The feature that stands out on this target is a glutamate on a strand, with two more glutamates close by on the same stretch of chain. It makes one part of the surface strongly acidic, while oily patches and a pair of arginines lie within reach. The target is a DUF4442 domain-containing protein from Actinomycetota, and the binder is a nanobody, a single antibody domain that makes most of its contacts through three loops, CDR1, CDR2 and CDR3. Nothing here is measured: the structures are computed, and the effect of each mutation is inferred from how a structure prediction model scores the interface.

Target sequence: MPNVDFDAIAKGMAMAVPFVGYLGIEIEEISAGEATVVLPRRNELTNHVGSQHAGALFTVAETASGAAFVAAFAVRMGDVTPLARSAEIEFLKIASGAITASAKLGVDAAEALAILDAEGKVEFPCEVELSDKSGTVVATATVGWHVRLKDPSPV

Starting nanobody: QVQLQESGGGLVQAGGSLRLSCAASGITVEDNRVAWYRQTPGKQRERIAIILLSGKIKYVDSVKGRFTISRDDAKNTMYLQMNSLIPEDTAVYYCNLGRNYGGGLQEFWGRGTQVTVSS

Computed backbone of the complex, before any changes:
Amino acid sequence: MPNVDFDAIAKGMAMAVPFVGYLGIEIEEISAGEATVVLPRRNELTNHVGSQHAGALFTVAETASGAAFVAAFAVRMGDVTPLARSAEIEFLKIASGAITASAKLGVDAAEALAILDAEGKVEFPCEVELSDKSGTVVATATVGWHVRLKDPSPV
Amino acid sequence: QVQLQESGGGLVQAGGSLRLSCAASGITVEDNRVAWYRQTPGKQRERIAIILLSGKIKYVDSVKGRFTISRDDAKNTMYLQMNSLIPEDTAVYYCNLGRNYGGGLQEFWGRGTQVTVSS
């Protein structure tokens, strides 16, 4: 496997997505097909009862899914057109304080790359758990990814 | 106004211990990444310990098992417990608070405290 600089990828994503930066979202761990991303506690992000706004929770979940994807496809990012085709979130408990989103692609990264090369496209879900500092799962999300080669050669 | 003030530095014999403190005002340690850095003359400042937003703690290899970063959110203070000190630990130690804000990294630094380890 080539030497992928996951720290550089995390920094690049934070700089490239202004809304992520606006919310103060931080990518803490990233590897091929997995990511840990944190939504901070800030007054601007709270709802009318002082817990995390549902939109902020969705954003950190989607960000974590994107980080896991970018890490898995790092060597091919210039060759692909990715699309998050769908996303679902379920709110399970009150989300107070900083919220950690843990994303895992529903496919092995090497397998997904092989399918992409063979078929010119690949689809897979990404599962995200959102937890508070105590480790309590407060929400879950699933993001459906669709990835196509920009110029799928017939070879 | 954000202020970070280190204390607890000084001269210590090799093998000894020190505890550094960093009191914060105008910003909360609970809501931010908190870290300790150190710097020797002529070298770049090195991050040696960090508590991430998630609460996860990381150390550089040179201090693992000897140094412990912690915080007391009620006192808005962070700490560095330094054990088994060696002369190579001699440096100015800085506390740091960091966050992503407005699409960019925002950092706040203490003034630094000197730690000198004699043989």
């Amino acid at each position: 496997m080539p030497n992928v600089d996951f720290d550089a990828i995390a920094k690049g994503m934070a700089m490239a997505v202004p809304f992520v930066g606006y919310l103060g979202i931080e990518i803490e761990e990233i590897s091929a097909g997995e990511a840990t991303v944190v939504l901070p506690r800030r007054n601007e992000l709270t709802n009318h009862v002082g817990s995390q706004h549902a939109g902020a929770l969705f954003t950190v979940a989607e960000t974590a899914s994107g980080a896991a994807f970018v890490a898995a496809f790092a060597v091919r990012m210039g060759d692909v057109t990715p699309l998050a085709r769908s996303a679902e979130i379920e709110f399970l408990k009150i989300a107070s304080g900083a919220i950690t989103a843990s994303a895992k692609l529903g496919v092995d990264a090497a397998e997904a790359l092989a399918i992409l090369d063979a078929e010119g496209k690949v689809e897979f879900p990404c599962e995200v758990e959102l937890s508070d500092k105590s480790g309590t799962v407060v929400a879950t999300a699933t993001v459906g990814w669709h990835v196509r080669l920009k110029d799928p050669s017939p070879v | 106004q954000v202020q970070l003030q280190e204390s607890g530095g000084g001269l210590v014999q090799a093998g000894g211990s020190l505890r550094l403190s960093c009191a914060a005002s105008g910003i909360t340690v609970e809501d931010n990444r908190v870290a300790w850095y150190r710097q020797t003359p002529g070298k770049q400042r090195e991050r040696i310990a960090i508590i991430l937003l998630s609460g996860k703690i990381k150390y550089v290899d040179s201090v693992k098992g000897r140094f412990t970063i912690s915080r007391d959110d009620a006192k808005n203070t962070m700490y560095l417990q330094m054990n088994s000190l060696i002369p190579e630990d001699t440096a100015v130690y800085y506390c740091n608070l960091g966050r992503n804000y407005g699409g960019g990294l925002q950092e706040f630094w203490g003034r630094g405290t000197q730690v000198t380890v004699s043989s």

Numbering runs sequentially along each chain as shown, not by an antibody scheme. The central glutamate is the target's Glu26, with Glu28 and Glu29 beside it. In the starting model, the binder's Arg33 (CDR1) forms a salt bridge with Glu26, Ser54 (CDR2) hydrogen-bonds to Glu28, and Lys56 (CDR2) pairs with Glu29. Asp31 (CDR1) pairs with the target's Arg41, and Asn100 (CDR3) sits against Gly24 and Glu26. As each mutation is named, try to predict its result before reading on.

The first variant is R33N, in CDR1. It ranks about the same, so the starting design stays the running best. Arg33 packs against the target's Glu26 and forms a salt bridge with it; Asn33 keeps only a hydrogen bond. Asparagine is polar but uncharged, and that bond may make up for much of the lost charge pairing.

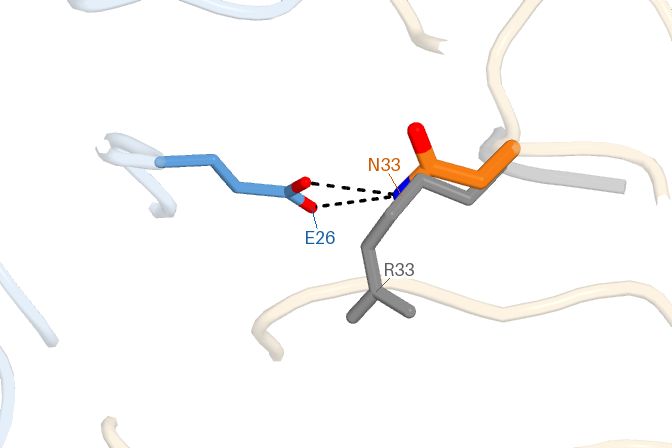
R33N in close-up, with the old side chain in gray, the new one in orange and the target's Glu26 in blue. Throughout, dashed lines are the polar contacts of just the one model drawn; some don't hold up in repeat predictions, and the text doesn't count them.

The next variant joins S54G in CDR2 to N100Y in CDR3. It is much less likely to bind, by the model, and is not kept. Ser54 had bonded to the target's Glu28 through both backbone and side chain, and Asn100 had bonded to the backbone of Ile25. Now the model cannot place either new residue with confidence. Glycine has no side chain to offer Glu28, which may contribute, but the pair cannot be separated.

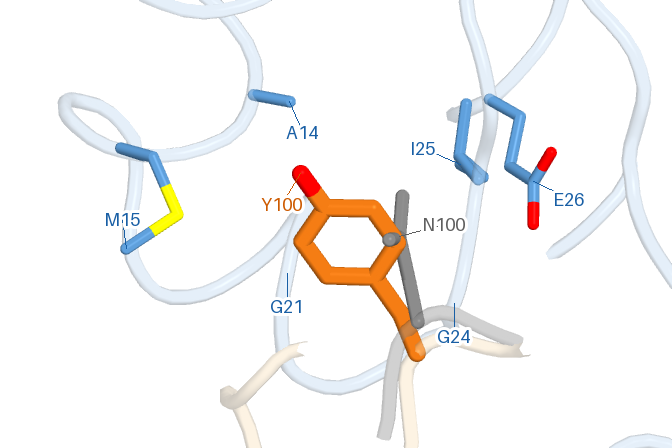
N100Y in close-up, with the target's Gly21, Gly24, Ile25 and Glu26 among the residues drawn.

R33K and L52K, in CDR1 and CDR2, come together. The calculation sees no real change, and the running best stands. Lys33 keeps both the packing and the salt bridge with the target's Glu26, as expected when one positive side chain replaces another. Lys52 still packs on Glu28, as Leu52 did.

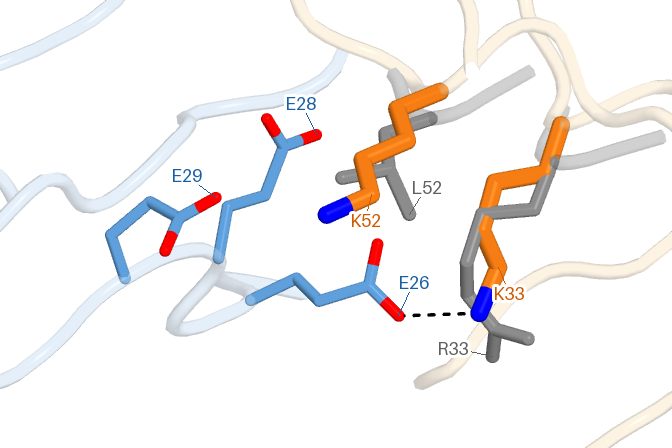
R33K and L52K in close-up, with the target's Glu26, Glu28 and Glu29.

The following variant pairs L53I in CDR2 with N100V in CDR3. It is favored by the calculation and becomes the running best. Ile53 keeps its backbone hydrogen bond to the target's Glu28 and its packing on Glu26 and Val38, and adds Pro40. Val100 loses the side-chain bond to Ile25 but packs on Met15 and Gly21 as well as Gly24 and Glu26, with backbone bonds to Glu26 and Arg42. The extra nonpolar contact probably helps, though the credit cannot be divided.

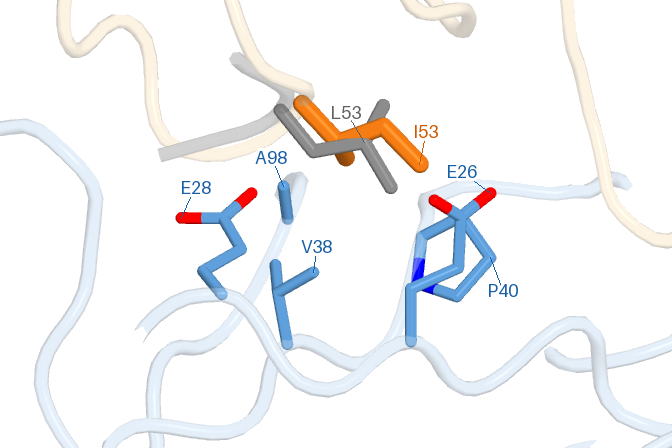
L53I in close-up, with the target's Glu26, Glu28, Val38, Pro40 and Ala98.

V29I and N32F, both in CDR1, are now added to that design. The variant is predicted to boost binding, and both mutations are carried forward. Neither position steadily touches the target, before or after. Nearby, though, the binder's Glu30 gains a salt bridge with Arg41, while Asp31 switches its own from Arg41 to Arg42. The larger nonpolar side chains may be reshaping the loop from within, but the contacts do not prove it.

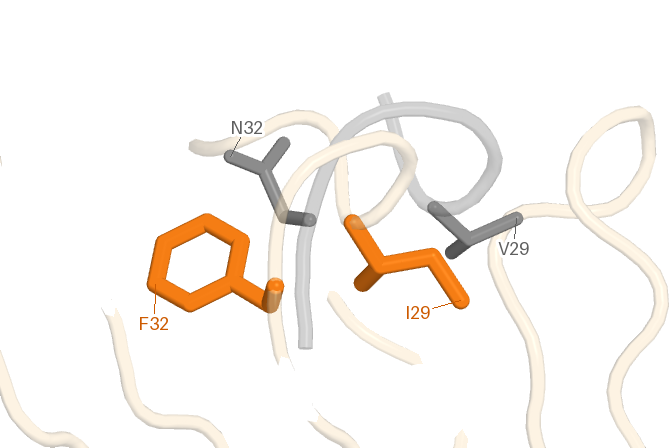
V29I and N32F in close-up, with no target residue close enough to be drawn.

E30Y in CDR1 is next, combined with G103W in CDR3. This variant ranks worse and is set aside. Tyr30 packs on the target's Arg41 but cannot replace the salt bridge Glu30 made, since it carries no negative charge. Gly103 had only grazed the target; Trp103 packs on Pro18 and Tyr22 and bonds to the backbone of Pro18. Meanwhile the framework's Arg47 loses its contacts with Asn3 and Val4. Which mutation does the harm is unclear.

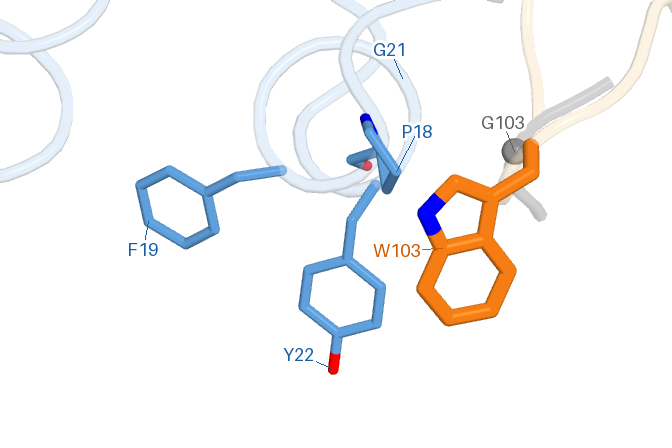
G103W in close-up, with the target's Pro18, Phe19, Gly21 and Tyr22.

L52Y and S54R both alter CDR2. Together they are expected to reduce affinity sharply, and the running best is unchanged. Leu52 had packed on the target's Phe6 and Glu28, and Ser54 had hydrogen-bonded to Glu28. Neither replacement settles into a confident position. Losing the serine's bonds is a plausible part of the problem, even though arginine's charge should suit an acidic surface.

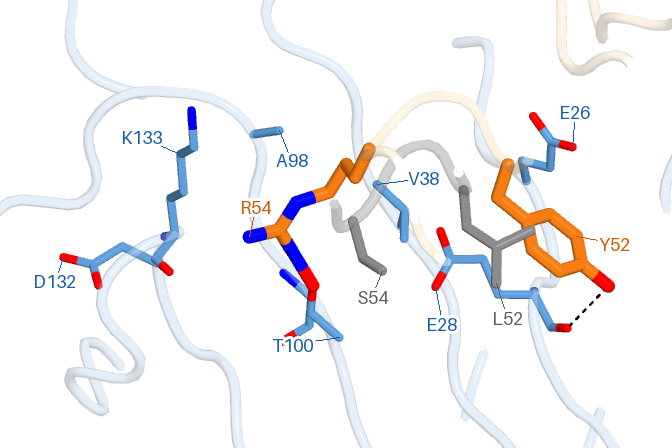
S54R and L52Y in close-up, with the target's Glu26, Glu28 and Val38 among the residues drawn.

A single mutation follows: N96R, in CDR3. It is more likely to bind, by the model, and becomes part of the running best. Asn96 makes no steady contact with the target, whereas Arg96 forms a salt bridge with the target's Asp7. Opposite charges offer a simple explanation, and because N96R is made alone, the predicted gain belongs to it.

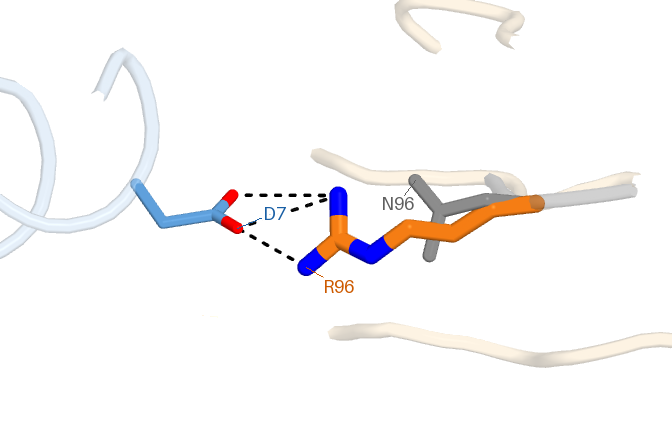
N96R in close-up, with the target's Asp7.

D31Y in CDR1 is tried with L52F in CDR2. The pair is strongly disfavored by the calculation and is dropped. Asp31 had packed on the target's Arg42 and formed a salt bridge with it; Tyr31 makes a hydrogen bond to Arg41 instead. Phe52 touches the same residues as Leu52, Phe6 and Glu28, yet the binder's Arg33 and Ile50 both lose their packing on Phe6. Loss of the negative charge beside the arginines is a likely factor, not an isolated one.

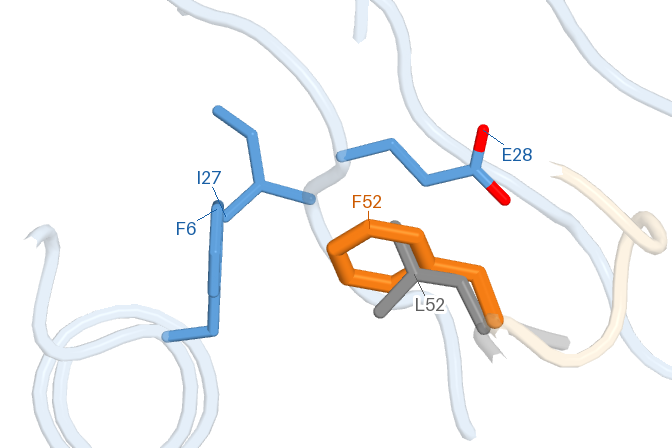
L52F in close-up, with the target's Phe6, Ile27 and Glu28.

L52V and V100I, in CDR2 and CDR3, make two modest changes among nonpolar side chains. The variant ranks worse, and the running best holds. Val52 still packs on the target's Phe6 and Glu28. Ile100 keeps all of Val100's contacts and adds Lys11. The contacts do not explain this result.

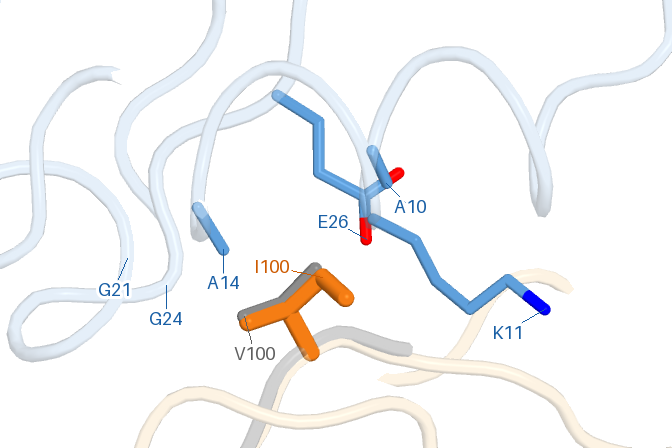
V100I in close-up, with the target's Ala10, Lys11, Ala14, Gly21, Gly24 and Glu26.

E30Y returns, this time with R33W, also in CDR1. Binding is predicted to diminish, so neither mutation is kept. Tyr30 packs on the target's Arg41, which Glu30 had only brushed. Arg33, by now paired with both Asp7 and Glu26 and packed on Phe6, gives way to a tryptophan that hardly meets the two acids. An uncharged ring cannot replace those salt bridges, a reasonable but unisolated explanation.

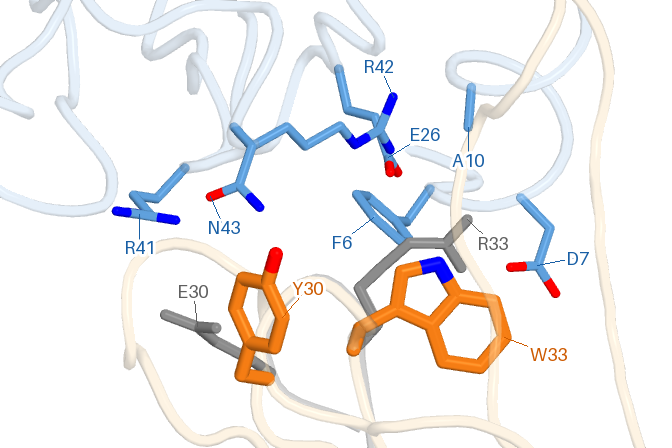
R33W and E30Y in close-up, with the target's Phe6, Asp7, Glu26 and Arg41 among the residues drawn.

V100Y, in CDR3, is tested alone. It ranks level with the running best, which therefore stays. Tyr100 gives up the packing on the target's Gly24 and Glu26 and the backbone bond to Glu26, but adds packing on Lys11 and Ala14 while holding Ala10 and Gly21. Both side chains can pack on this surface, so the exchange may roughly balance.

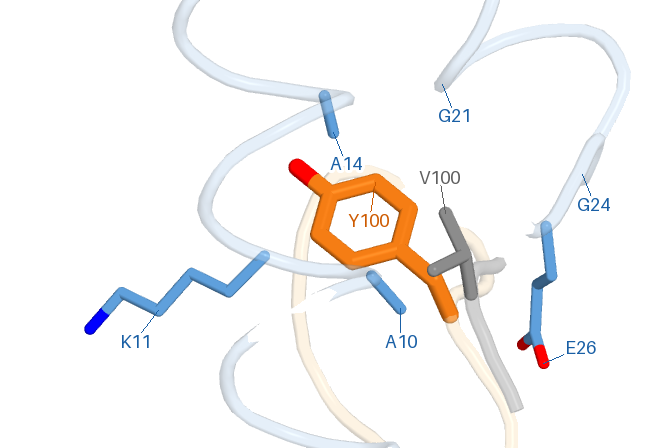
V100Y in close-up, with the target's Ala10, Lys11, Ala14, Gly21, Gly24 and Glu26.

R33M, again in CDR1, is another single mutation. It ranks far worse and is rejected. Arg33's salt bridges with the target's Asp7 and Glu26 disappear, and the model finds no confident position for Met33. Methionine has neither charge nor a hydrogen-bonding group to offer two acids, which probably accounts for much of the loss.

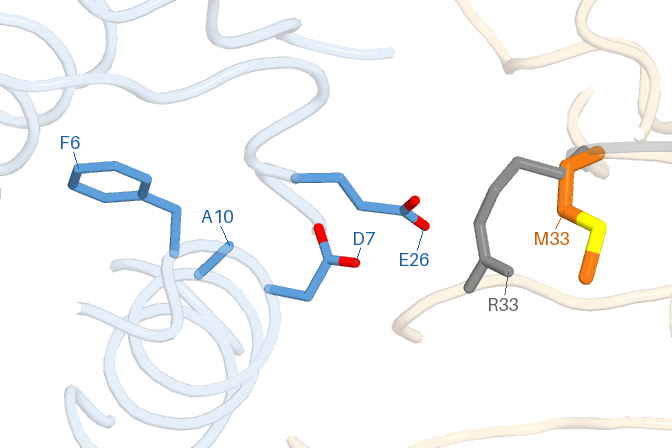
R33M in close-up, with the target's Phe6, Asp7, Ala10 and Glu26.

I53L in CDR2 and V100N in CDR3 are made together. They are much less likely to bind, by the model, and go no further. Leu53 loses the packing on the target's Pro40. Asn100 bonds to the backbone of Gly21 and keeps its own backbone bonds, but no longer packs on Ala10, Gly21 or Glu26. A polar side chain is probably a poorer match for this packing, though Leu53 may share the blame.

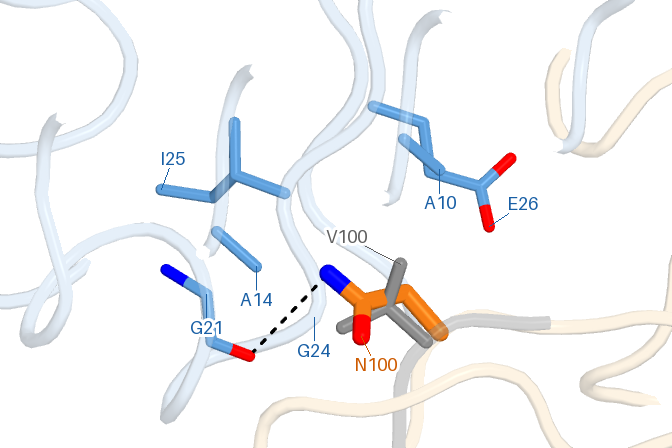
V100N in close-up, with the target's Ala10, Ala14, Gly21, Gly24, Ile25 and Glu26.

E30Q and R33Y fall in CDR1. The calculation disfavors them heavily, and the running best remains. Gln30, like Glu30, scarcely meets the target's Arg41. Tyr33 makes a hydrogen bond to Asp7 but has no salt bridge with Asp7 or Glu26. One polar contact seems a weak substitute for a charge facing two acids, although the mutations are not separated.

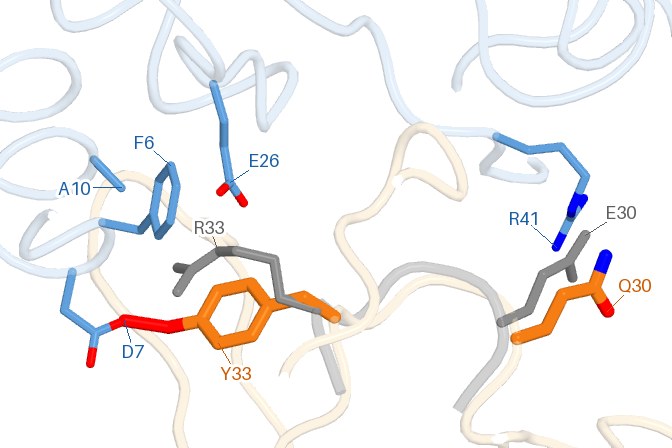
R33Y and E30Q in close-up, with the target's Phe6, Asp7, Ala10, Glu26 and Arg41.

S54Q is joined by K56R, both in CDR2. The variant is expected to reduce affinity by a wide margin and is discarded. Gln54 packs on the target's Val38 and bonds to Thr100, but both of Ser54's bonds to Glu28 are gone. Arg56 preserves the salt bridge with Glu29, as its positive charge allows. The lost serine contacts are therefore the likelier cause, not a demonstrated one.

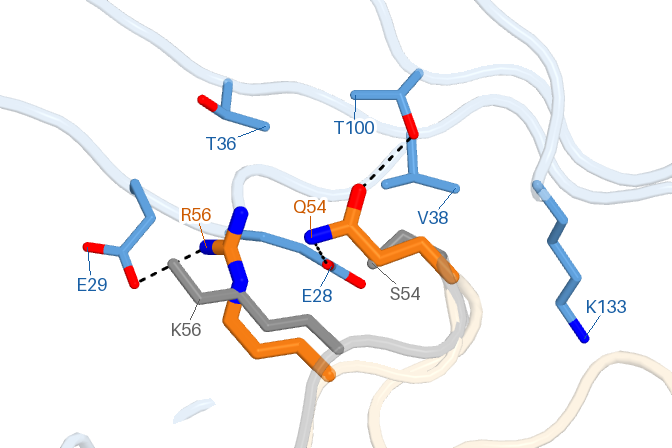
S54Q and K56R in close-up, with the target's Glu28, Glu29, Val38 and Thr100 among the residues drawn.

S54R appears again, now with Y59I, also in CDR2. It ranks far worse, leaving the running best in place. Here Arg54 is placed clearly, with salt bridges to the target's Glu28 and Glu29, yet Ser54's hydrogen bonds are lost. Position 59 has no steady target contact with either residue. Added charge evidently does not rescue this variant, and the contacts do not show which mutation costs more.

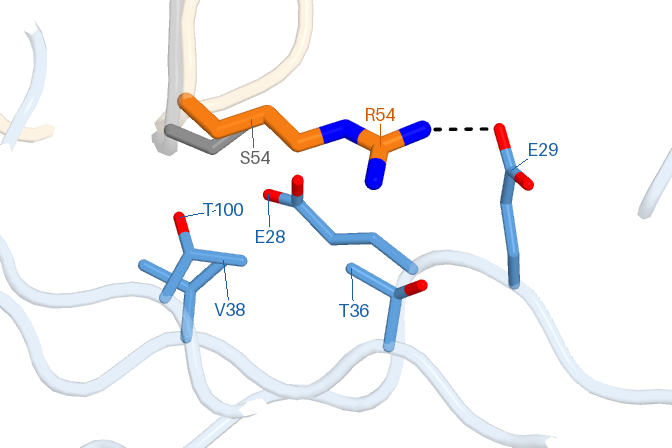
S54R in close-up, with the target's Glu28, Glu29, Thr36, Val38 and Thr100.

I53K, in CDR2, stands alone. It is disfavored by the calculation and is not adopted. Lys53 gains a salt bridge with the target's Glu26 and keeps the backbone bond to Glu28, but loses packing on Pro40 and brings its positive charge near Arg42. That repulsion, along with the lost nonpolar contact, may outweigh the new pairing.

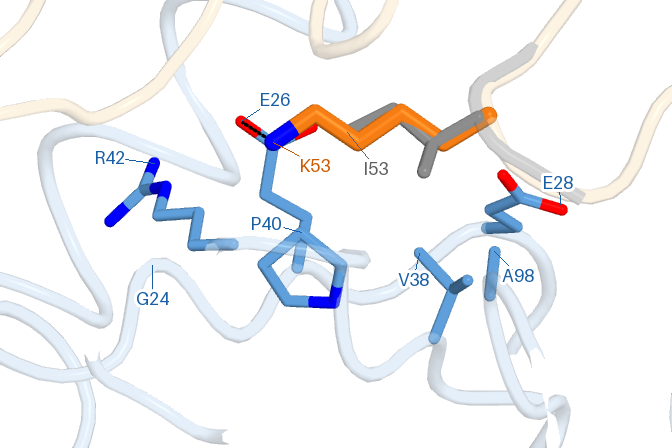
I53K in close-up, with the target's Glu26, Glu28, Val38, Pro40 and Arg42 among the residues drawn.

The overall best is thus the design carrying V29I, N32F, L53I, N96R and N100V, which ranks far better than the starting nanobody, by the model.

Final nanobody: QVQLQESGGGLVQAGGSLRLSCAASGITIEDFRVAWYRQTPGKQRERIAIILISGKIKYVDSVKGRFTISRDDAKNTMYLQMNSLIPEDTAVYYCRLGRVYGGGLQEFWGRGTQVTVSS

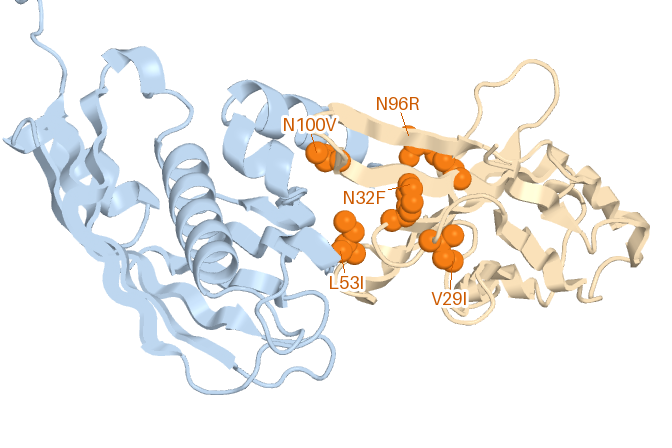
The whole final complex, with the target in pale blue, the binder in pale orange and the side chains that differ from the start as orange spheres.

What does this target want from a binder? The predictions favor positive charge opposite its acids. Arg96 facing Asp7 is the clearest case, being tested alone. At position 33, arginine suits Asp7 and Glu26: lysine, tested with L52K, and asparagine ranked level in the starting design, but methionine alone cost a great deal later, and the variants with tryptophan or tyrosine also fell. Lys56 pairs with Glu29, and arginine keeps that contact.

Ser54 looks best left alone. Glycine, glutamine and arginine all came with large predicted losses, though always alongside another mutation. Position 53 favors a nonpolar side chain, isoleucine in the best design; lysine alone ranked worse, while leucine's part is unresolved. Position 100 accepts valine or tyrosine about equally in the later design, and asparagine looks less suitable, with some doubt. Leu52 packs on Phe6 and Glu28, but its replacements were never tested alone.

Near Arg41 and Arg42, a negative side chain such as Asp31 makes chemical sense, and extra positive charge is best avoided. Finally, positions 29 and 32 are a reminder that residues without steady target contacts can still matter: larger nonpolar side chains there came with a predicted gain, shared between them and not explained by direct contact.